Mutations in a nanobody against a RelE/StbE family toxin

The target is a type II toxin-antitoxin mRNA interferase toxin of the RelE/StbE family, from Candidatus Uhrbacteria: MDIVYQPMFLRRLKALTPTVQATVIAKVLLFADLKNHQTLGVHKLHGRLKDRYGFSVTPSIRIVFCYTTTKPREAHLLTVGPHDVYDT

The starting binder is a 121-residue nanobody: QVQLVESGGGLVQAGGSLRLSCAASGYTNSIEIMGWFRQAPGKEREGVAAMYWDDDKPLYADSVKGRFTISRDKGKNTVYLQMDSLKPEDTATYYCAALTKKRRGKIRVQWGQGTQVTVSS

Modelled complex:
């Protein structure tokens, strides 16, 4: 599956501590294979984020992404960080 | 496309050492990150170590800090994992992975076929 880094995702990734960065990178590499999405806990978000998806990297750090309408479909990584990333 | 081939796995007693190698071929100038993952039977694949290809700064999982060292040789397009003070819990198939960057911020991930590491007590 094609993945696209959004600029906000990269900025927030680089601002994380090295240990958390390692975990996020590992989860992104697994995420690139659709077979891992269930194990990663990928789920649809609701409310203000209804057309978006997310999964936890650590108990406190989450990734938010969306799918494109193009064919083939791409996943765009929108942001990463603490609980409040779901509020943006 | 990038192809990855791991080598260096084997059987070793606890406290021993192994050095894994992962050779990259193909469009290797697109590589941004290389890393090592492992998967024990019945467990999920987990990250072990990674590094940005141009930044020579390693990243490690907590479980291997101080025991494992990731390094690279850019001239050979090869990443290494030096594994010291091995424990039976380190027994797994070890996979190399590369994150490559394409145009417009697109990224792809390539995986190696894996090499078995078995640490006996």
């Amino acid at each position: 599956m094609d993945i696209v880094y959004q600029p906000m995702f990269l900025r927030r990734l680089k601002a994380l501590t090295p240990t958390v960065q390692a975990t996020v990178i590992a989860k992104v590499l697994l995420f690139a294979d659709l077979k891992n999405h269930q194990t990663l806990g990928v789920h649809k978000l609701h409310g203000r984020l209804k057309d978006r998806y997310g999964f936890s990297v650590t108990p406190s750090i989450r990734i938010v992404f969306c799918y494109t309408t193009t064919k083939p479909r791409e996943a765009h990584l929108l942001t990463v960080g603490p609980h409040d990333v779901y509020d943006t | 496309q990038v192809q990855l081939v791991e080598s260096g796995g084997g059987l070793v007693q606890a406290g021993g050492s192994l050095r894994l190698s992962c050779a990259a071929s193909g469009y290797t100038n697109s590589i941004e990150i290389m890393g090592w993952f492992r998967q024990a039977p019945g467990k999920e694949r987990e990250g072990v170590a990674a590094m940005y290809w141009d930044d020579d700064k390693p990243l490690y999982a907590d479980s291997v800090k101080g025991r494992f060292t990731i390094s690279r040789d850019k001239g050979k397009n090869t990443v290494y994992l030096q594994m010291d003070s091995l424990k039976p819990e380190d027994t797994a198939t070890y996979y190399c992975a590369a994150l490559t960057k394409k145009r417009r911020g697109k990224i792809r991930v390539q995986w190696g076929q894996g090499t078995q590491v078995t640490v006996s007590s």

The site combines a helical face of the target, including Ile25, Ala26 and Leu29, with a strand running from Ile3 to Tyr5. Numbering is sequential along each chain and follows no antibody scheme. All structures are models, and all binding effects are predicted from them rather than measured. Each step mutates the working design, the best binder so far.

1. L59G/R104W/G105S is predicted to be strongly affinity-reducing and is dropped. Beforehand, binder Leu59 rests on target Pro18 and Ala22, Arg104 grazes target Val4, and Gly105 pairs with the backbone of target Tyr5. The mutant cannot be placed reliably, so contacts cannot identify the responsible mutation.

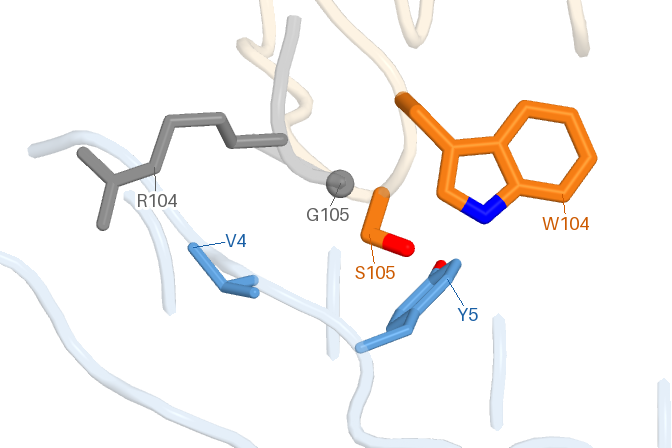
G105S and R104W are shown by target Val4 and Tyr5, with old side chains gray, new ones orange and target residues blue. These views use one predicted model apiece and draw its polar contacts as dashes; some don't hold up in repeat predictions, and the text doesn't count them.

2. For A50L, predicted binding improves, and the mutation is kept. Ala50 in CDR2 has no stable contact, whereas leucine reaches target Ile25 and Ala26. The longer nonpolar side chain probably fills a gap against the helix.

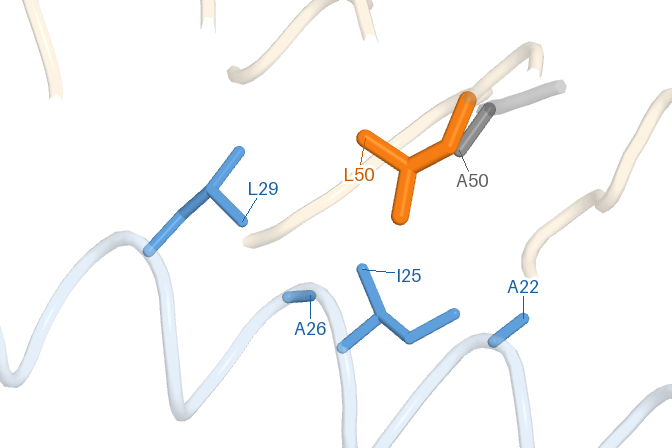
A50L is shown with target Ala22, Ile25, Ala26 and Leu29.

3. With V109Y, the modelled grip loosens, so valine stays. Both side chains at this CDR3 position lie against target Leu29 and Ala32, but with tyrosine, binder Leu50 loses target Ala26 and Lys102 loses a salt bridge to target Asp2. The ring's bulk may shift the binder.

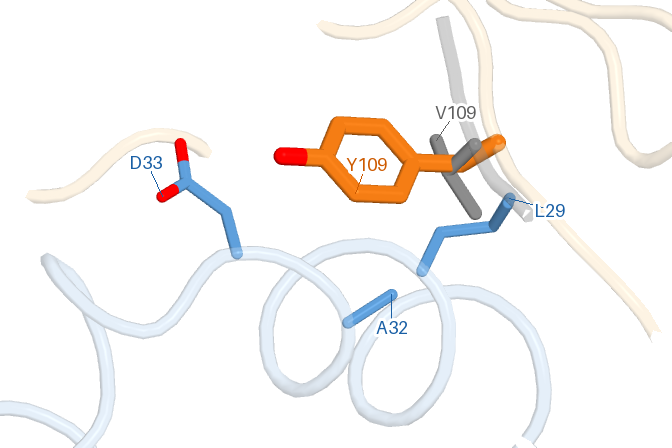
V109Y is shown with target Leu29, Ala32 and Asp33.

4. Relative to the working design, R108A/V109Y weakens the predicted association and is discarded. Tyr109 now hydrogen-bonds to target Tyr5 and reaches target Val28, but Ala108 gives up arginine's salt bridge to target Asp2. Binder Leu50 again loses target Ala26.

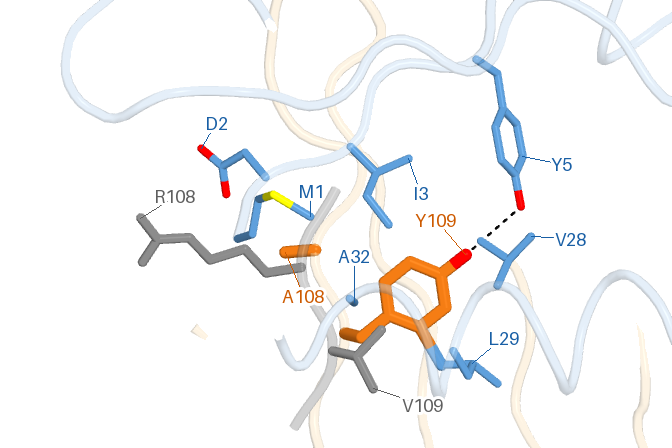
R108A/V109Y is shown with target Asp2, Tyr5, Val28, Leu29 and Ala32.

5. G105R is classed as affinity-enhancing in the prediction and is carried forward. In the working design, Gly105 in CDR3 only brushes target Ile3. Arginine restores the backbone pairing with target Tyr5, adds a hydrogen bond to that backbone, and lies along target Tyr5, Pro7 and Leu10. With no salt bridge formed, its reach and hydrogen bonding probably matter more than its charge.

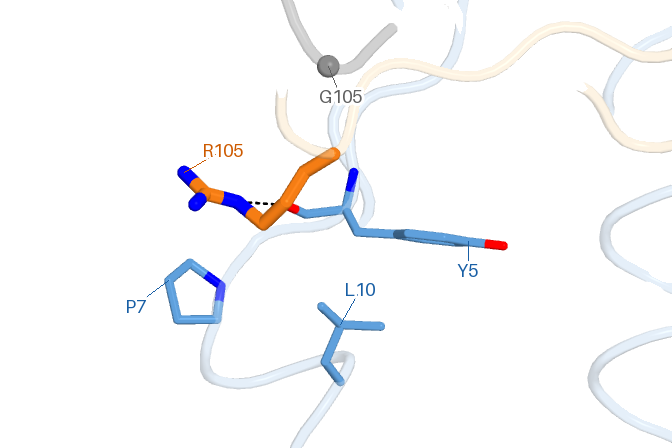
G105R is shown with target Tyr5, Pro7 and Leu10.

6. For K102L/I107V, computed binding improves, and both CDR3 mutations are kept. Leu102 trades a salt bridge with target Asp2 for a glancing contact. Val107 retains isoleucine's backbone bond to target Ile3 and its packing against Ile3 and Tyr5 of that strand. These contacts do not explain the gain.

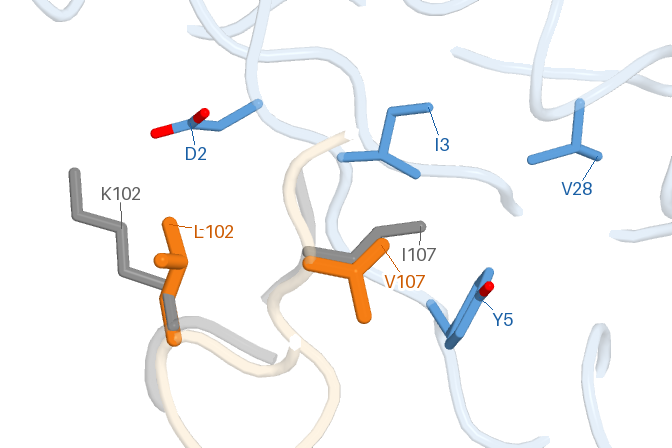
K102L/I107V is shown with target Asp2, Ile3, Tyr5 and Val28.

7. With L99F, the predicted grip loosens sharply, and leucine stays. Leu99 in CDR3 touches target Leu29, while phenylalanine also reaches target Ile25 and Val28. Wider contact need not mean a better fit, and the ring may be crowded in these surroundings.

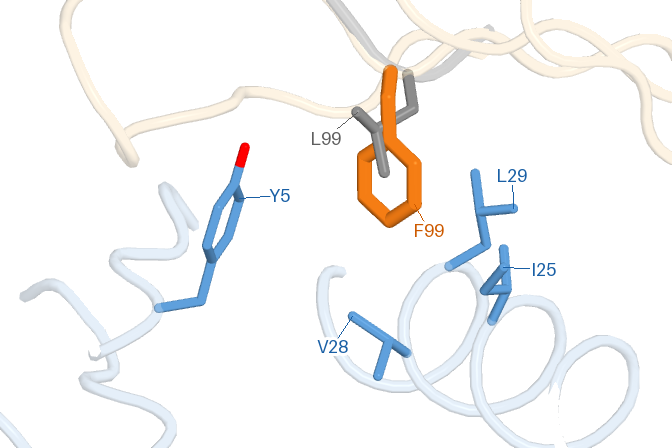
L99F is shown with target Tyr5, Ile25, Val28 and Leu29.

8. L99F/R104P greatly weakens the modelled association and is dropped. Phe99 again spreads from target Leu29 to Ile25 and Val28, while binder position 104 makes no lasting contact as either arginine or proline. Restricting the loop with proline does not appear to accommodate the ring.

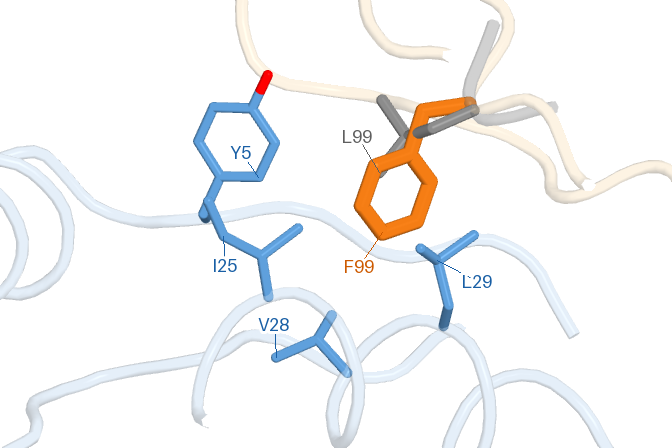
L99F is drawn beside target Tyr5, Ile25, Val28 and Leu29.

9. E32A/L99F/V109A is predicted to be affinity-enhancing and becomes the working design. Phe99 now meets target Ile3, Val28 and Leu29, while Ala109 largely withdraws from target Leu29 and Ala32. Binder position 32, in CDR1, has no stable contact before or after, and binder Asp55 gains a salt bridge to target Lys14. Shrinking residue 109 plausibly makes room for the ring, although its effect is not separated from that of E32A.

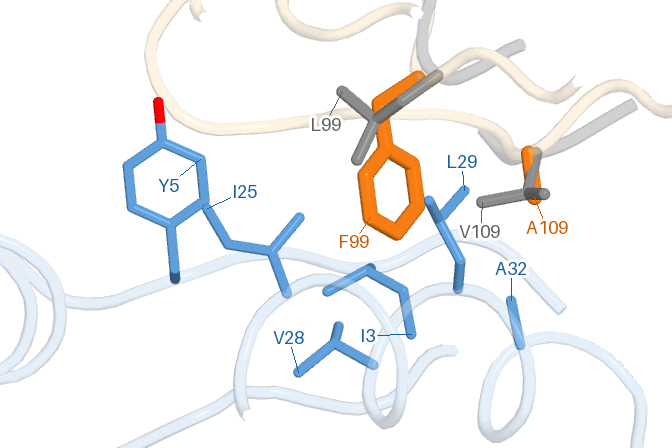
L99F and V109A are shown with target Ile3, Ile25, Val28, Leu29 and Ala32.

10. For I33F, predicted binding weakens, and isoleucine stays. The new CDR1 ring keeps the contact with target Ile25 and adds Leu29, but binder Phe99 loses target Ile3. The two rings may compete for space around the same part of the helix.

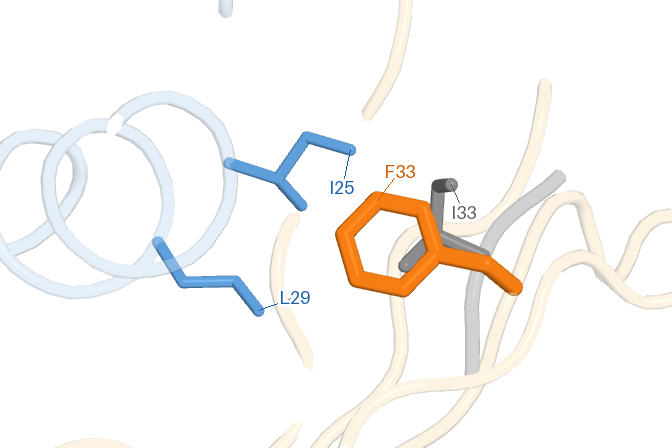
I33F is shown with target Ile25 and Leu29.

11. With R105Y/R108Y/A109Y, the computed grip loosens greatly, and the variant is discarded. Tyr105 keeps the backbone pairing but exchanges packing against target Tyr5 and Pro7 for Leu10. Tyr108 cannot maintain the salt bridge to target Asp2, and Tyr109 presses against target Leu29 and Ala32, which alanine only grazes. Any of these changes could contribute.

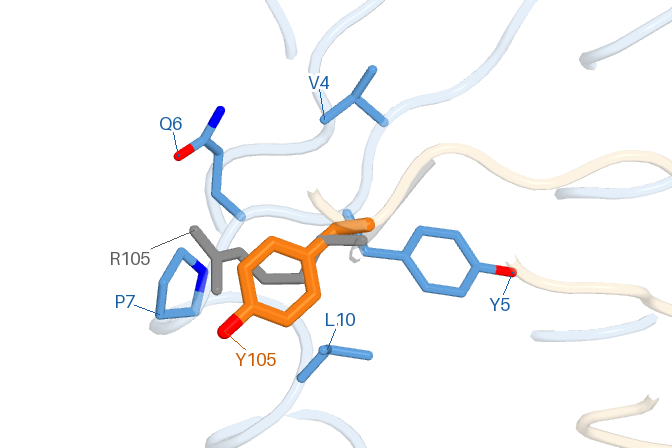
R105Y is shown with target Tyr5, Pro7 and Leu10.

12. Relative to the working design, Y52R/L59I/R105K markedly weakens the predicted association and is dropped. In CDR2, Arg52 loses tyrosine's hydrogen bond to target Gln21 and its packing against target Lys14 and Ile25. Ile59 keeps target Ala22 but loses Pro18 and Gln21. Lys105 preserves the backbone pairing while shifting from target Pro7 to Leu10. Thinner CDR2 packing is a plausible cause, though no mutation is isolated.

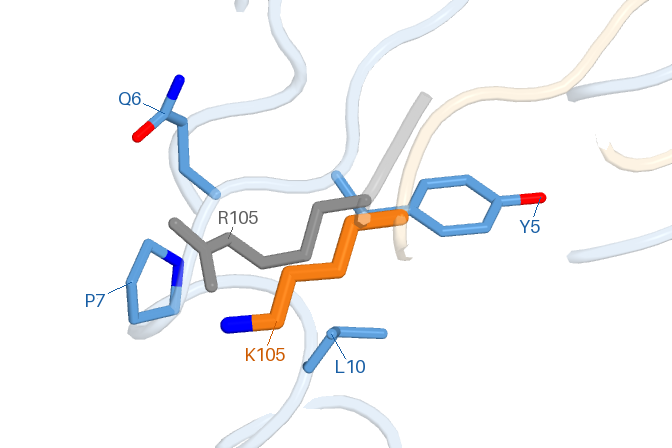
R105K is shown with target Tyr5, Gln6, Pro7 and Leu10.

13. D55T/R108L is computed to be affinity-reducing and is not kept. It removes the salt bridges from binder Asp55 to target Lys14 and from binder Arg108 to target Asp2. Binder Lys106 forms its own bridge to Asp2, apparently without making up the loss.

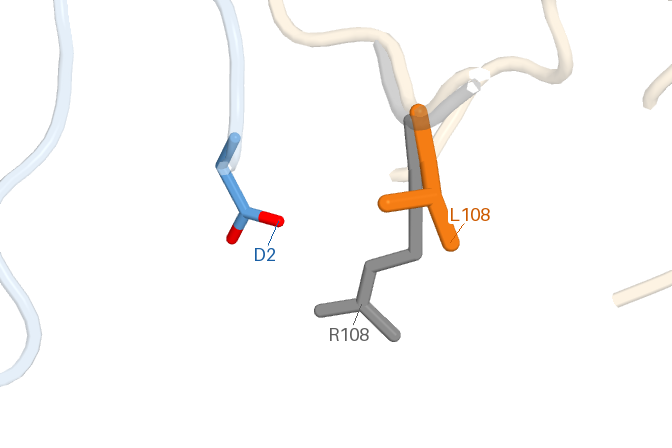
R108L is shown with target Asp2.

14. For F99K/K106E, predicted binding weakens greatly, and the pair is dropped. Beforehand, Phe99 covers nonpolar target residues and Lys106 forms a salt bridge with target Glu74. The mutant has no dependable modelled position, but a charge in the hydrophobic patch and a glutamate near target acids are both likely liabilities.

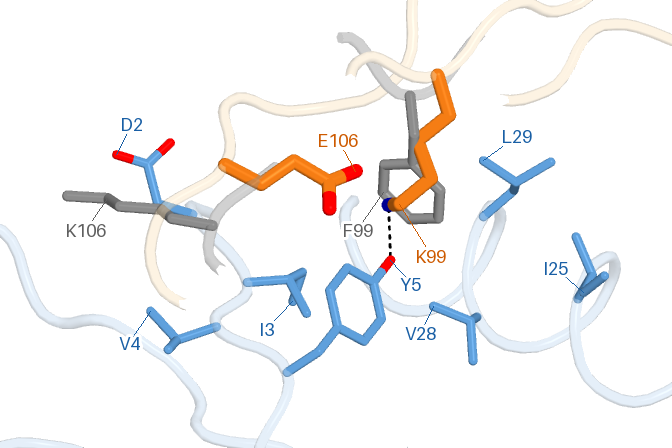
F99K/K106E is shown with target Asp2, Ile3, Val4, Val28 and Leu29.

15. With F99Y/A109L, the modelled grip loosens sharply, and neither mutation is kept. Tyr99 hydrogen-bonds to the backbone of target Ile25 and Leu29 but leaves target Ile3, which the enlarged residue 109 now contacts. Binder Leu50 loses target Ala26, and binder Asp55 loses its salt bridge. Crowding may outweigh the new hydrogen bonds.

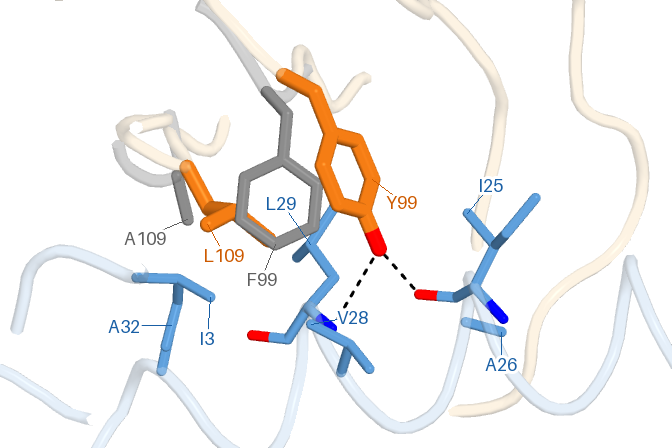
F99Y/A109L is shown with target Ile3, Ile25, Leu29 and Ala32.

16. D55G/R108I weakens the computed association and is discarded. As in step 13, uncharged replacements lose the salt bridges to target Lys14 and Asp2, while binder Lys106 picks up the latter. The repeat suggests that at least one of the original charge pairs matters.

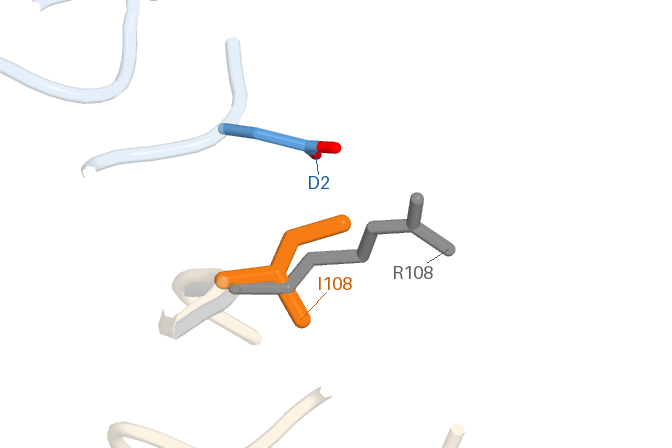
R108I is shown with target Asp2.

17. A109I is predicted to be strongly affinity-reducing, so alanine stays. Isoleucine makes fuller contact with target Leu29 and Ala32, but binder Phe99 shifts from target Ile3 to Ile25, and binder Leu50 loses target Ala26. The ring now has the contacts seen in steps 7 and 8, which supports the inference that it needs a small neighbor at 109.

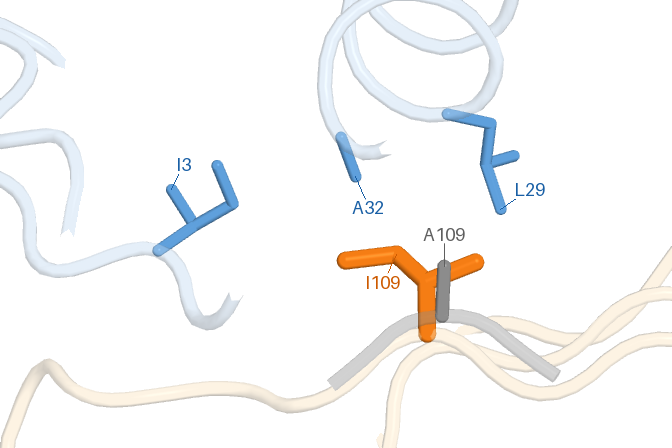
A109I is shown with target Ile3, Leu29 and Ala32.

The best design comes from step 9 and carries E32A/A50L/L99F/K102L/G105R/I107V/V109A. It is predicted to bind far better than the starting nanobody, with a confidently modelled interface: QVQLVESGGGLVQAGGSLRLSCAASGYTNSIAIMGWFRQAPGKEREGVALMYWDDDKPLYADSVKGRFTISRDKGKNTVYLQMDSLKPEDTATYYCAAFTKLRRRKVRAQWGQGTQVTVSS

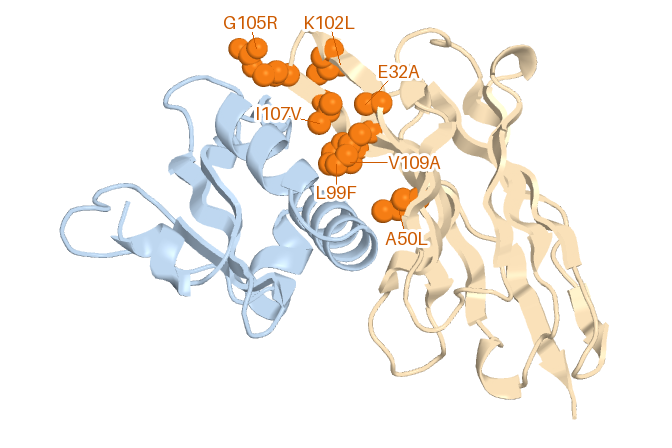
The final complex is shown with the target pale blue, the binder pale orange and the mutated side chains as orange spheres.

The predictions favor a binder that covers the target helix with well-fitted hydrophobic side chains. Binder Leu50 lies against target Ile25 and Ala26, and Phe99, paired with a small Ala109, spans target Ile3, Val28 and Leu29. Binder Ile33, Tyr52 and Leu59 extend this surface, as do framework Phe37 and Trp111.

Along the target strand, the favored design pairs its backbone through residues 105 and 107, with arginine preferred to glycine at 105. It also keeps complementary charges, with binder Asp55, Lys106 and Arg108 facing target Lys14, Glu74 and Asp2 respectively, although none of these is tested alone. The predictions disfavor bulk at 109, especially beside Phe99, and phenylalanine at 33. They also disfavor combinations that put a charge at 99, strip CDR2 packing or remove those salt bridges.